The binder in this study, a nanobody, covers a mixed surface on a phage protein. A largely nonpolar loop runs through the site, flanked by an acidic helical stretch, a second helix and a strand bearing a tryptophan.

Target sequence: MKITKTTLNYAKARNLDITVENFGEGDKVCFWEAGNDCEWMFSYSVEGDILTWNGNVYLADDVKEELPATIFNEKQLRQVIDFVSKEIAE

Starting nanobody: QVQLVESGGGVVQPGRSLRLSCAASGFTFFMADMGWYRQAPGKQRELVASIPGLSGSTNYADSVKGRFTISRDNSKNTMYLQMNSLKPEDTAVYYCAKLYLEDYGSGYYWGQGTQVTVSS

Residues are numbered sequentially along each chain, without an antibody numbering scheme. All structures, and all verdicts on whether a mutation strengthens, weakens or maintains binding, are computed rather than measured.

At the start, the binder's CDR1 loop places Thr28 at target Glu66 and Met31 against target Leu67 and Phe83. In CDR2, Leu54 lies on target Pro68, Gln76 and Gln79. In CDR3, Lys98, Tyr100 and Tyr109 gather around target Glu65, Leu101 rests between target Trp53 and the central loop, and Asp103 meets target Asn56 and Lys64. Each mutant is made from, and compared with, the best design so far, called the template.

## Mutant 1: T28R and A32V

Together, T28R and A32V in CDR1 are predicted to boost binding. Arg28 keeps the backbone hydrogen bond to target Glu66, replaces threonine's side-chain hydrogen bond with salt bridges to target Glu66 and Glu87, and leans on target Phe83. Val32 also reaches that Glu66, where alanine had no stable contact. Either charge pairing or added packing could be responsible, and both mutations enter the template.

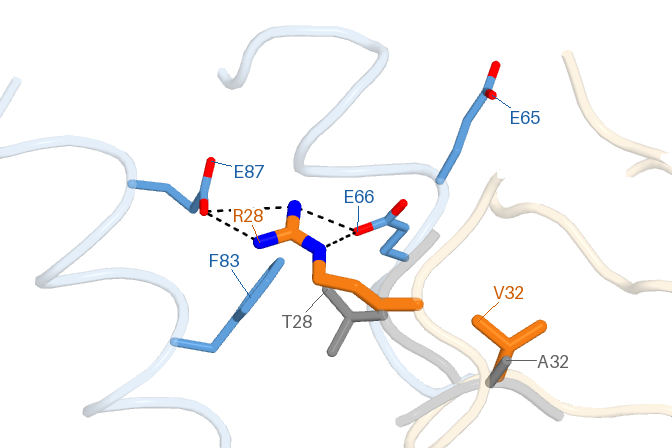
T28R and A32V near target Glu66, Phe83 and Glu87, with old side chains in gray, new ones in orange and target residues in blue. Here and below, any dashes link polar atoms that lie close in one sampled model; the text counts only contacts that most of the models share.

## Mutant 2: D33L and L101W

With D33L in CDR1 and L101W in CDR3, the design ranks far lower. In the template, Asp33 grazes the central loop and Leu101 fits against target Trp53, Leu67 and Ala69. The mutant cannot be placed reliably on the target, so crowding by the larger tryptophan remains a conjecture.

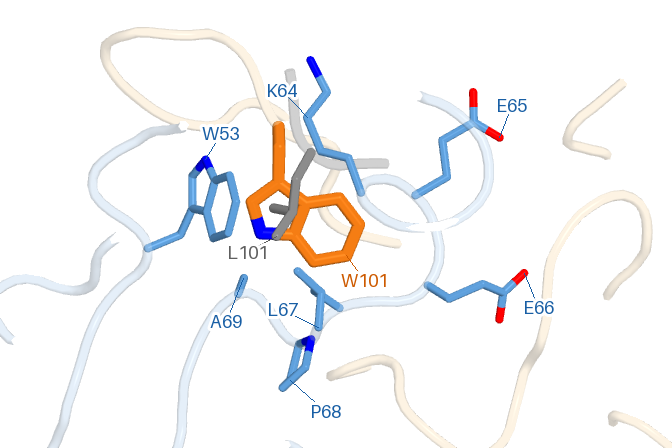
L101W among target Trp53, Leu67 and Ala69.

## Mutant 3: L54Q and G105M

Combining L54Q in CDR2 with G105M in CDR3 is predicted to diminish binding greatly. Leu54 had covered target Pro68 and Gln76, while Gly105 only brushed target Trp53. No dependable complex emerges to show whether the added polarity or the added bulk is at fault.

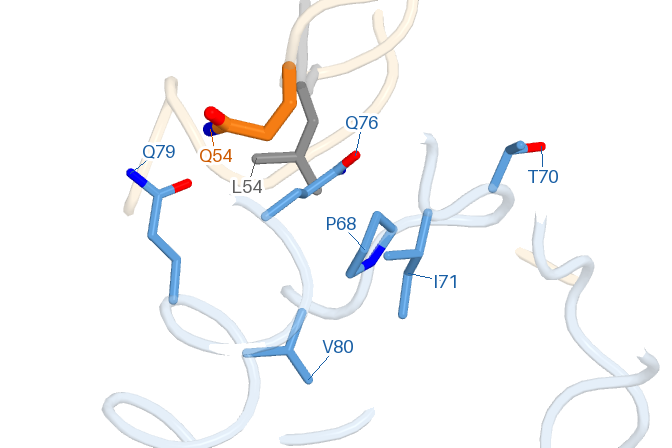
L54Q beside target Pro68, Ile71 and Gln76.

## Mutant 4: P52F and S55Y

The CDR2 pair P52F and S55Y is inferior by the score. Phe52 touches target Phe72, as proline did. Tyr55 lies against target Lys75 and Gln79 but lacks serine's backbone hydrogen bond to target Gln76, and binder Leu54 leaves target Pro68 and Gln76. The rings may gain their contacts by unsettling the loop.

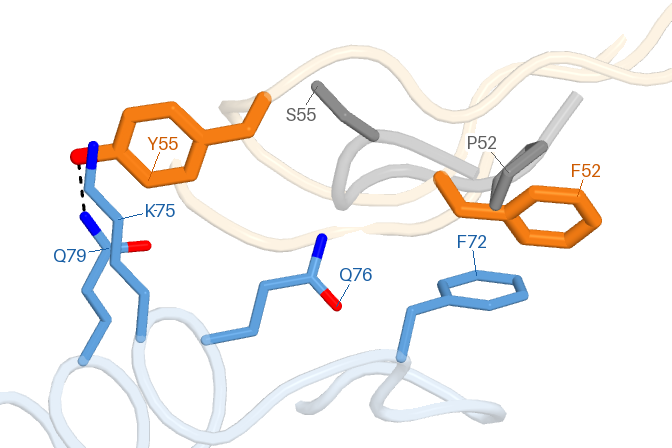
P52F and S55Y with target Phe72, Lys75, Gln76 and Gln79.

## Mutant 5: P52Q

Predicted affinity decreases with P52Q. Glutamine stays on target Phe72 and adds a hydrogen bond to the backbone of target Thr70, but binder Ser55 loses its bond to target Gln76, and binder Met31 leaves target Pro68. Since both replacements of Pro52 disturb its neighbors, its rigid ring plausibly helps shape CDR2.

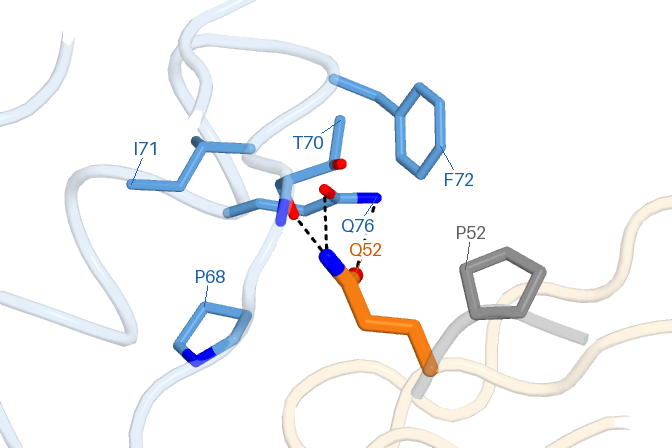
P52Q near target Thr70, Phe72 and Gln76.

## Mutant 6: L54R

L54R is predicted to be very harmful. A long, charged side chain replaces the leucine on target Pro68 and Gln76, and no convincing binding mode is found. This partly nonpolar patch probably offers little compensation for stripping water from a charge.

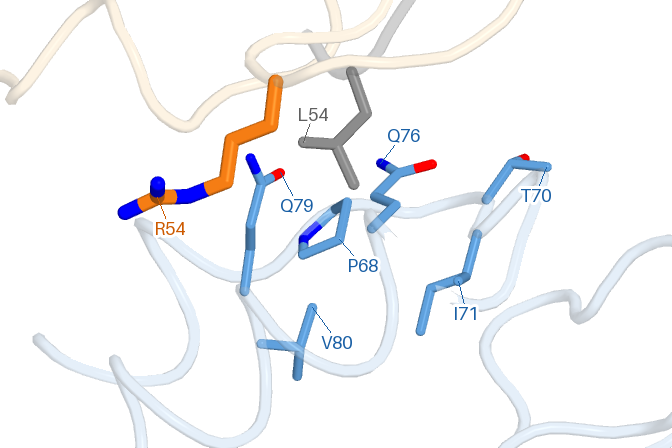
L54R beside target Pro68, Gln76 and Gln79.

## Mutant 7: L54I

The L54I mutant ranks far lower. Its position on the target is uncertain, so contacts offer no explanation. Isoleucine matches leucine in size and hydrophobicity but branches nearer the backbone, which suggests that the fit against target Pro68 and Gln76 depends on shape.

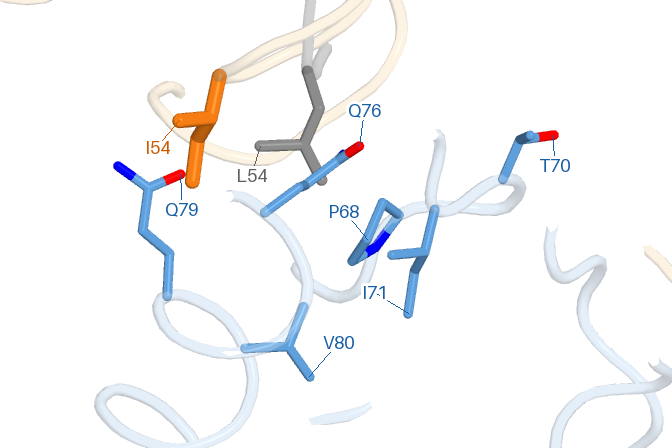
L54I beside target Pro68, Ile71 and Gln76.

## Mutant 8: V32H and L101V

Predicted affinity decreases sharply with V32H and L101V. Histidine adds bulk where Val32 met target Glu66, and valine shortens the side chain that reached target Trp53, Leu67 and Ala69. Either could spoil the fit, and there is no trustworthy complex to inspect.

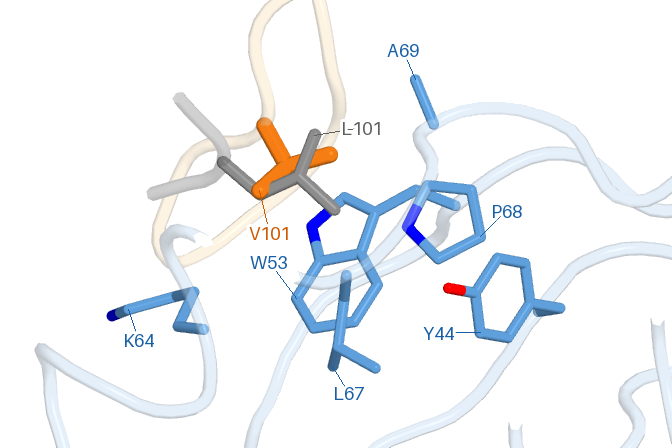
L101V among target Tyr44, Trp53, Leu67 and Ala69.

## Mutant 9: S106Y

S106Y in CDR3 is predicted to boost binding greatly. Serine had no lasting contact, whereas tyrosine lies against target Trp53 and Ala69, apparently extending the nonpolar contact made by binder Leu101. Binder Asp33 now engages target Ala69 and binder Leu54 reaches target Ile71, although binder Arg28 leaves target Phe83. This mutant becomes the template.

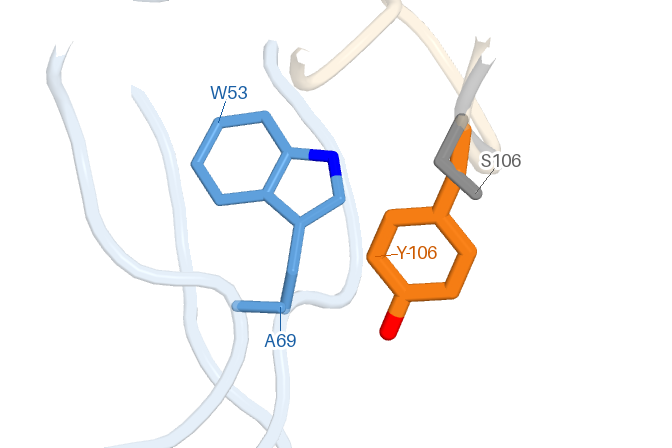
S106Y with target Trp53 and Ala69.

## Mutant 10: D103Y

D103Y in CDR3 is far inferior by the score. The main-chain hydrogen bond with target Asn56 survives, but the packing on that residue and the salt bridge to target Lys64 disappear. The ion pair seems to be worth more than any relief from the like charge of target Asp61 nearby.

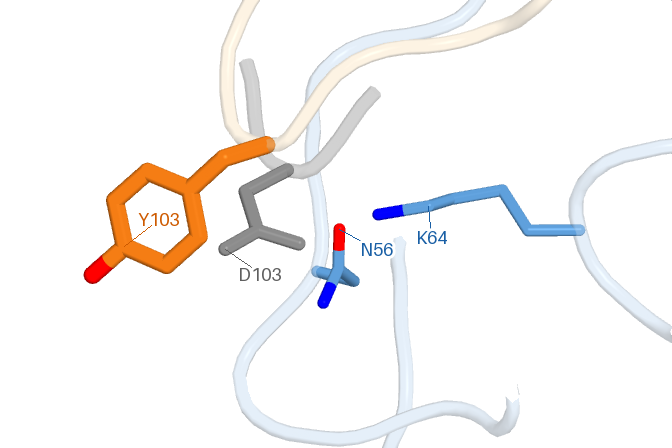
D103Y with target Asn56 and Lys64.

## Mutant 11: S55I and Y104D

Predicted affinity increases with S55I in CDR2 and Y104D in CDR3. Ile55 keeps the backbone hydrogen bond to target Gln76, and Asp104 skims target Asn54 and Gly55, remaining as peripheral as the tyrosine was. The contacts neither explain the gain nor assign it to one mutation. Both are carried into the template.

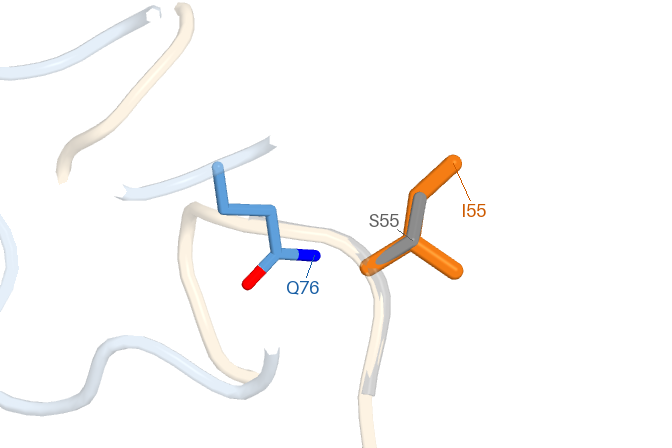
S55I next to target Gln76.

## Mutant 12: Y106F and Y109K

The CDR3 mutations Y106F and Y109K are together predicted to be very harmful. Phe106 still covers target Trp53 and Ala69, but Lys109 gives up tyrosine's hydrogen bond and packing at target Glu65, despite its complementary charge. Binder Leu101 also loses a main-chain bond with target Lys64. The contacts point toward position 109, though the missing hydroxyl at 106 may contribute.

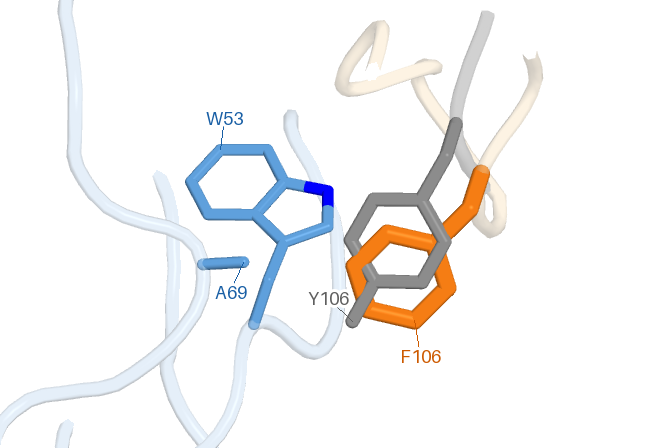
Y106F with target Trp53 and Ala69.

## Mutant 13: K98R and D103K

With K98R and D103K in CDR3, the design ranks far lower. Arg98 still bonds to the backbone of target Glu65, but the salt bridge moves from that glutamate to target Glu66. Lys103 puts a positive charge where aspartate paired with target Lys64. This reversal is a likely cost, in line with D103Y, although it is not tested alone.

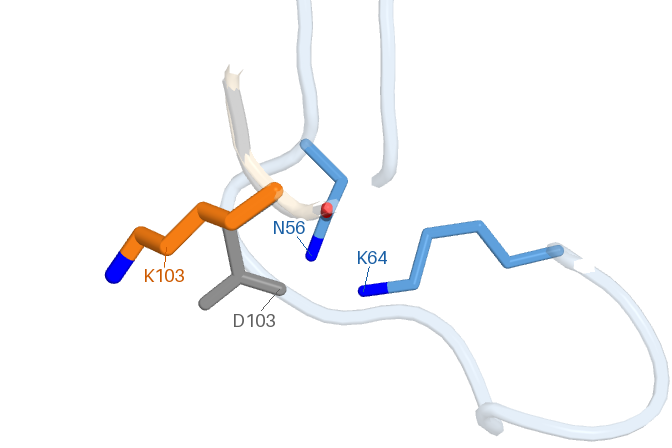
D103K with target Asn56 and Lys64.

## Mutant 14: Y106W

Y106W is predicted to diminish binding substantially. Tryptophan only grazes target Trp53 and no longer covers target Ala69, while binder Lys98 and Leu101 lose some of their contacts. The larger ring system appears unable to settle where tyrosine does.

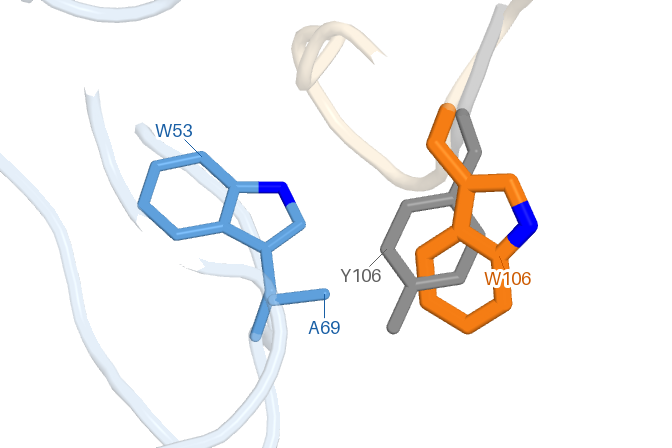
Y106W with target Trp53 and Ala69.

## Mutant 15: R28N and D33Q

The CDR1 pair R28N and D33Q is far inferior by the score. Asn28 holds none of arginine's contacts with target Glu66 and Glu87, and Gln33 keeps the hydrogen bond to target Ala69 without the packing. The nanobody shifts, taking its Met31 off target Pro68 and Phe83. Losing the salt bridges may unseat CDR1, but the two effects cannot be separated.

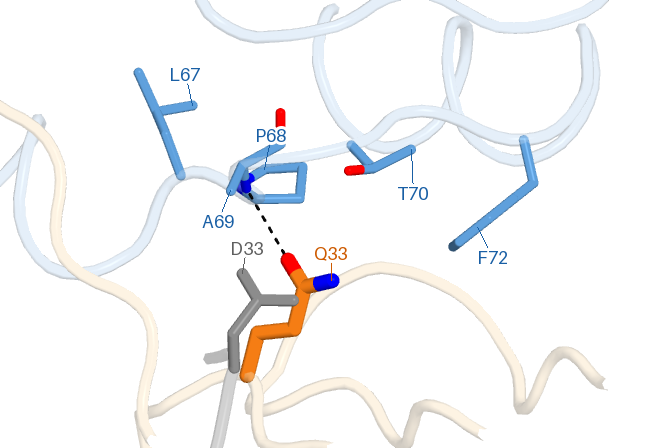
D33Q near target Pro68, Ala69 and Thr70.

## Mutant 16: R28T and Y106F

Predicted affinity decreases steeply with R28T and Y106F. The restored threonine hydrogen-bonds to target Glu66 but cannot form arginine's salt bridges. Phe106 makes no persistent contact here, unlike in mutant 12, hinting that tyrosine seats the ring more reliably. Both changes may contribute.

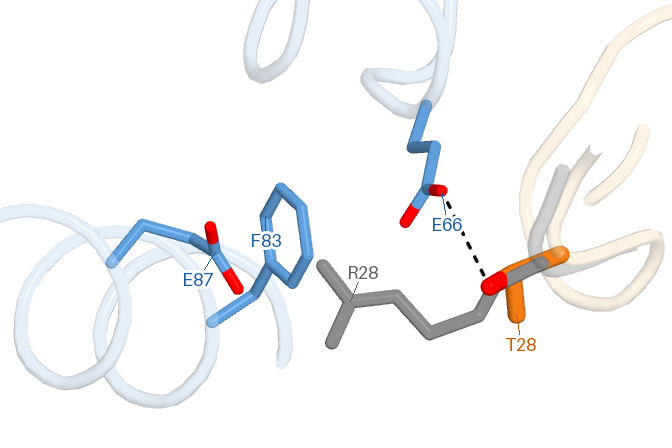
R28T near target Glu66, Phe83 and Glu87.

## Mutant 17: G56D and D103S

The mutant carrying G56D in CDR2 and D103S in CDR3 ranks far lower. Asp56 rests on target Phe72, which glycine hardly reached, but binder Leu54 leaves target Ile71 and binder Ile55 loses its bond to target Gln76. Ser103 keeps the main-chain bond with target Asn56 and forfeits the salt bridge to target Lys64, a probable cost shared by every replacement of Asp103.

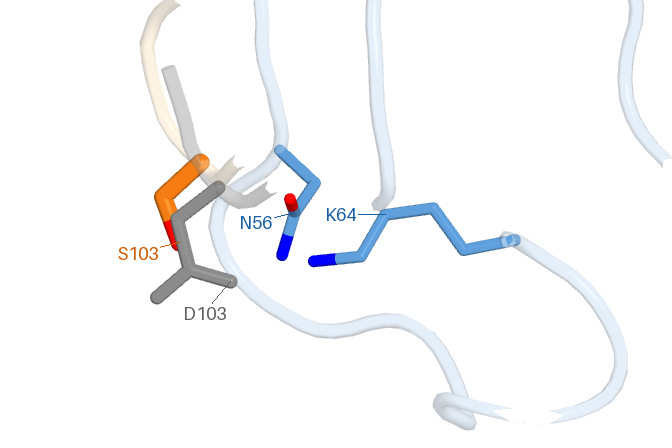
D103S with target Asn56 and Lys64.

## Mutant 18: Y106G

Y106G is predicted to be very harmful. Removing the ring ends its contact with target Trp53 and Ala69, and binder Tyr100 and Leu101 lose contacts too. Tyr106 thus seems both to cover the target and to brace the rest of CDR3.

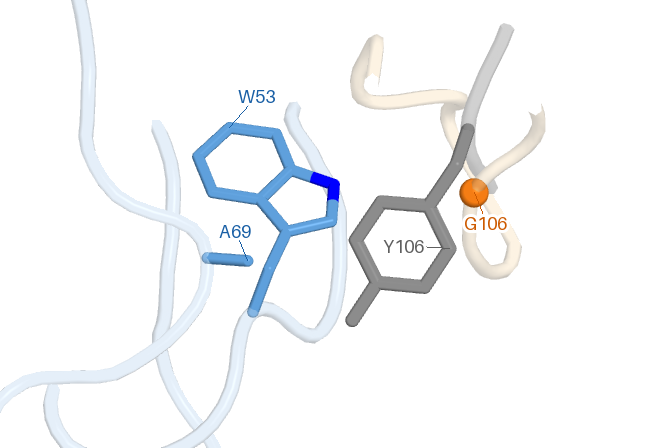
Y106G with target Trp53 and Ala69.

## Mutant 19: L54M and G56D

Together, L54M and G56D are predicted to diminish binding greatly. Met54 stays on target Pro68 and Gln76 but exchanges target Ile71 for Gln79, while Asp56 finds no stable partner. Binder Ile55 loses its bond to target Gln76, as in the other G56D mutant, so methionine cannot be assigned the whole loss.

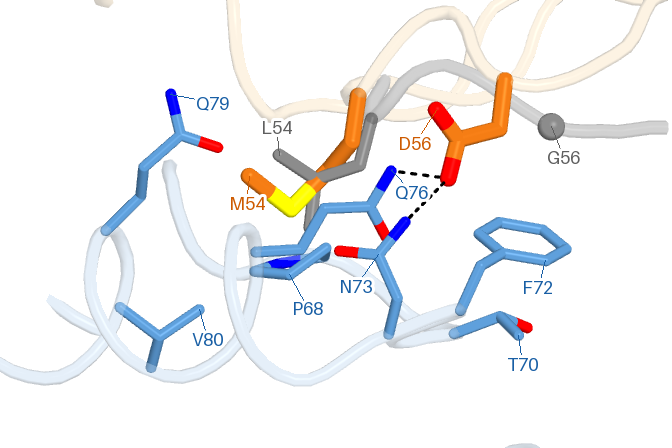
L54M and G56D near target Pro68, Phe72, Gln76 and Gln79.

## The resulting design

The best design is mutant 11, which carries T28R, A32V, S55I, Y104D and S106Y. It ranks far higher than the starting nanobody, and its interface is modelled with confidence.

Final sequence: QVQLVESGGGVVQPGRSLRLSCAASGFRFFMVDMGWYRQAPGKQRELVASIPGLIGSTNYADSVKGRFTISRDNSKNTMYLQMNSLKPEDTAVYYCAKLYLEDDGYGYYWGQGTQVTVSS

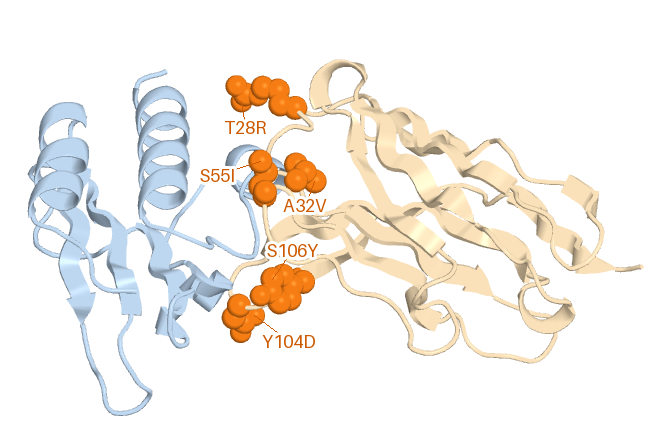
The whole final complex, with the target in pale blue, the binder in pale orange and side chains that differ from the start as orange spheres.

## What the target favors

The predictions favor closely fitted nonpolar contact at the center of the site. Tyrosine at binder position 106, the clearest single gain, joins Leu101 over target Trp53 and Ala69. Leucine at binder position 54 fits target Pro68, Ile71 and Gln76, with binder Pro52 on target Phe72. Binder Met31 and Val32 extend the packing along CDR1.

Around this center, they favor complementary charges and hydrogen bonds: arginine at binder position 28 for target Glu66 and Glu87, aspartate at 103 for target Lys64, and lysine at 98 with tyrosine at 109 for target Glu65. Binder Asp33 adds a bond to the backbone of target Ala69. Of these positions, only 103 is tested alone, so the other preferences are less certain.

The changes to avoid are those that remove the salt bridges, enlarge or delete the ring at binder position 106, or disturb CDR2 at Pro52, Leu54 and possibly Gly56. Chemical similarity is little protection on this surface, since even isoleucine for leucine at 54, or tryptophan for tyrosine at 106, greatly decreases predicted affinity.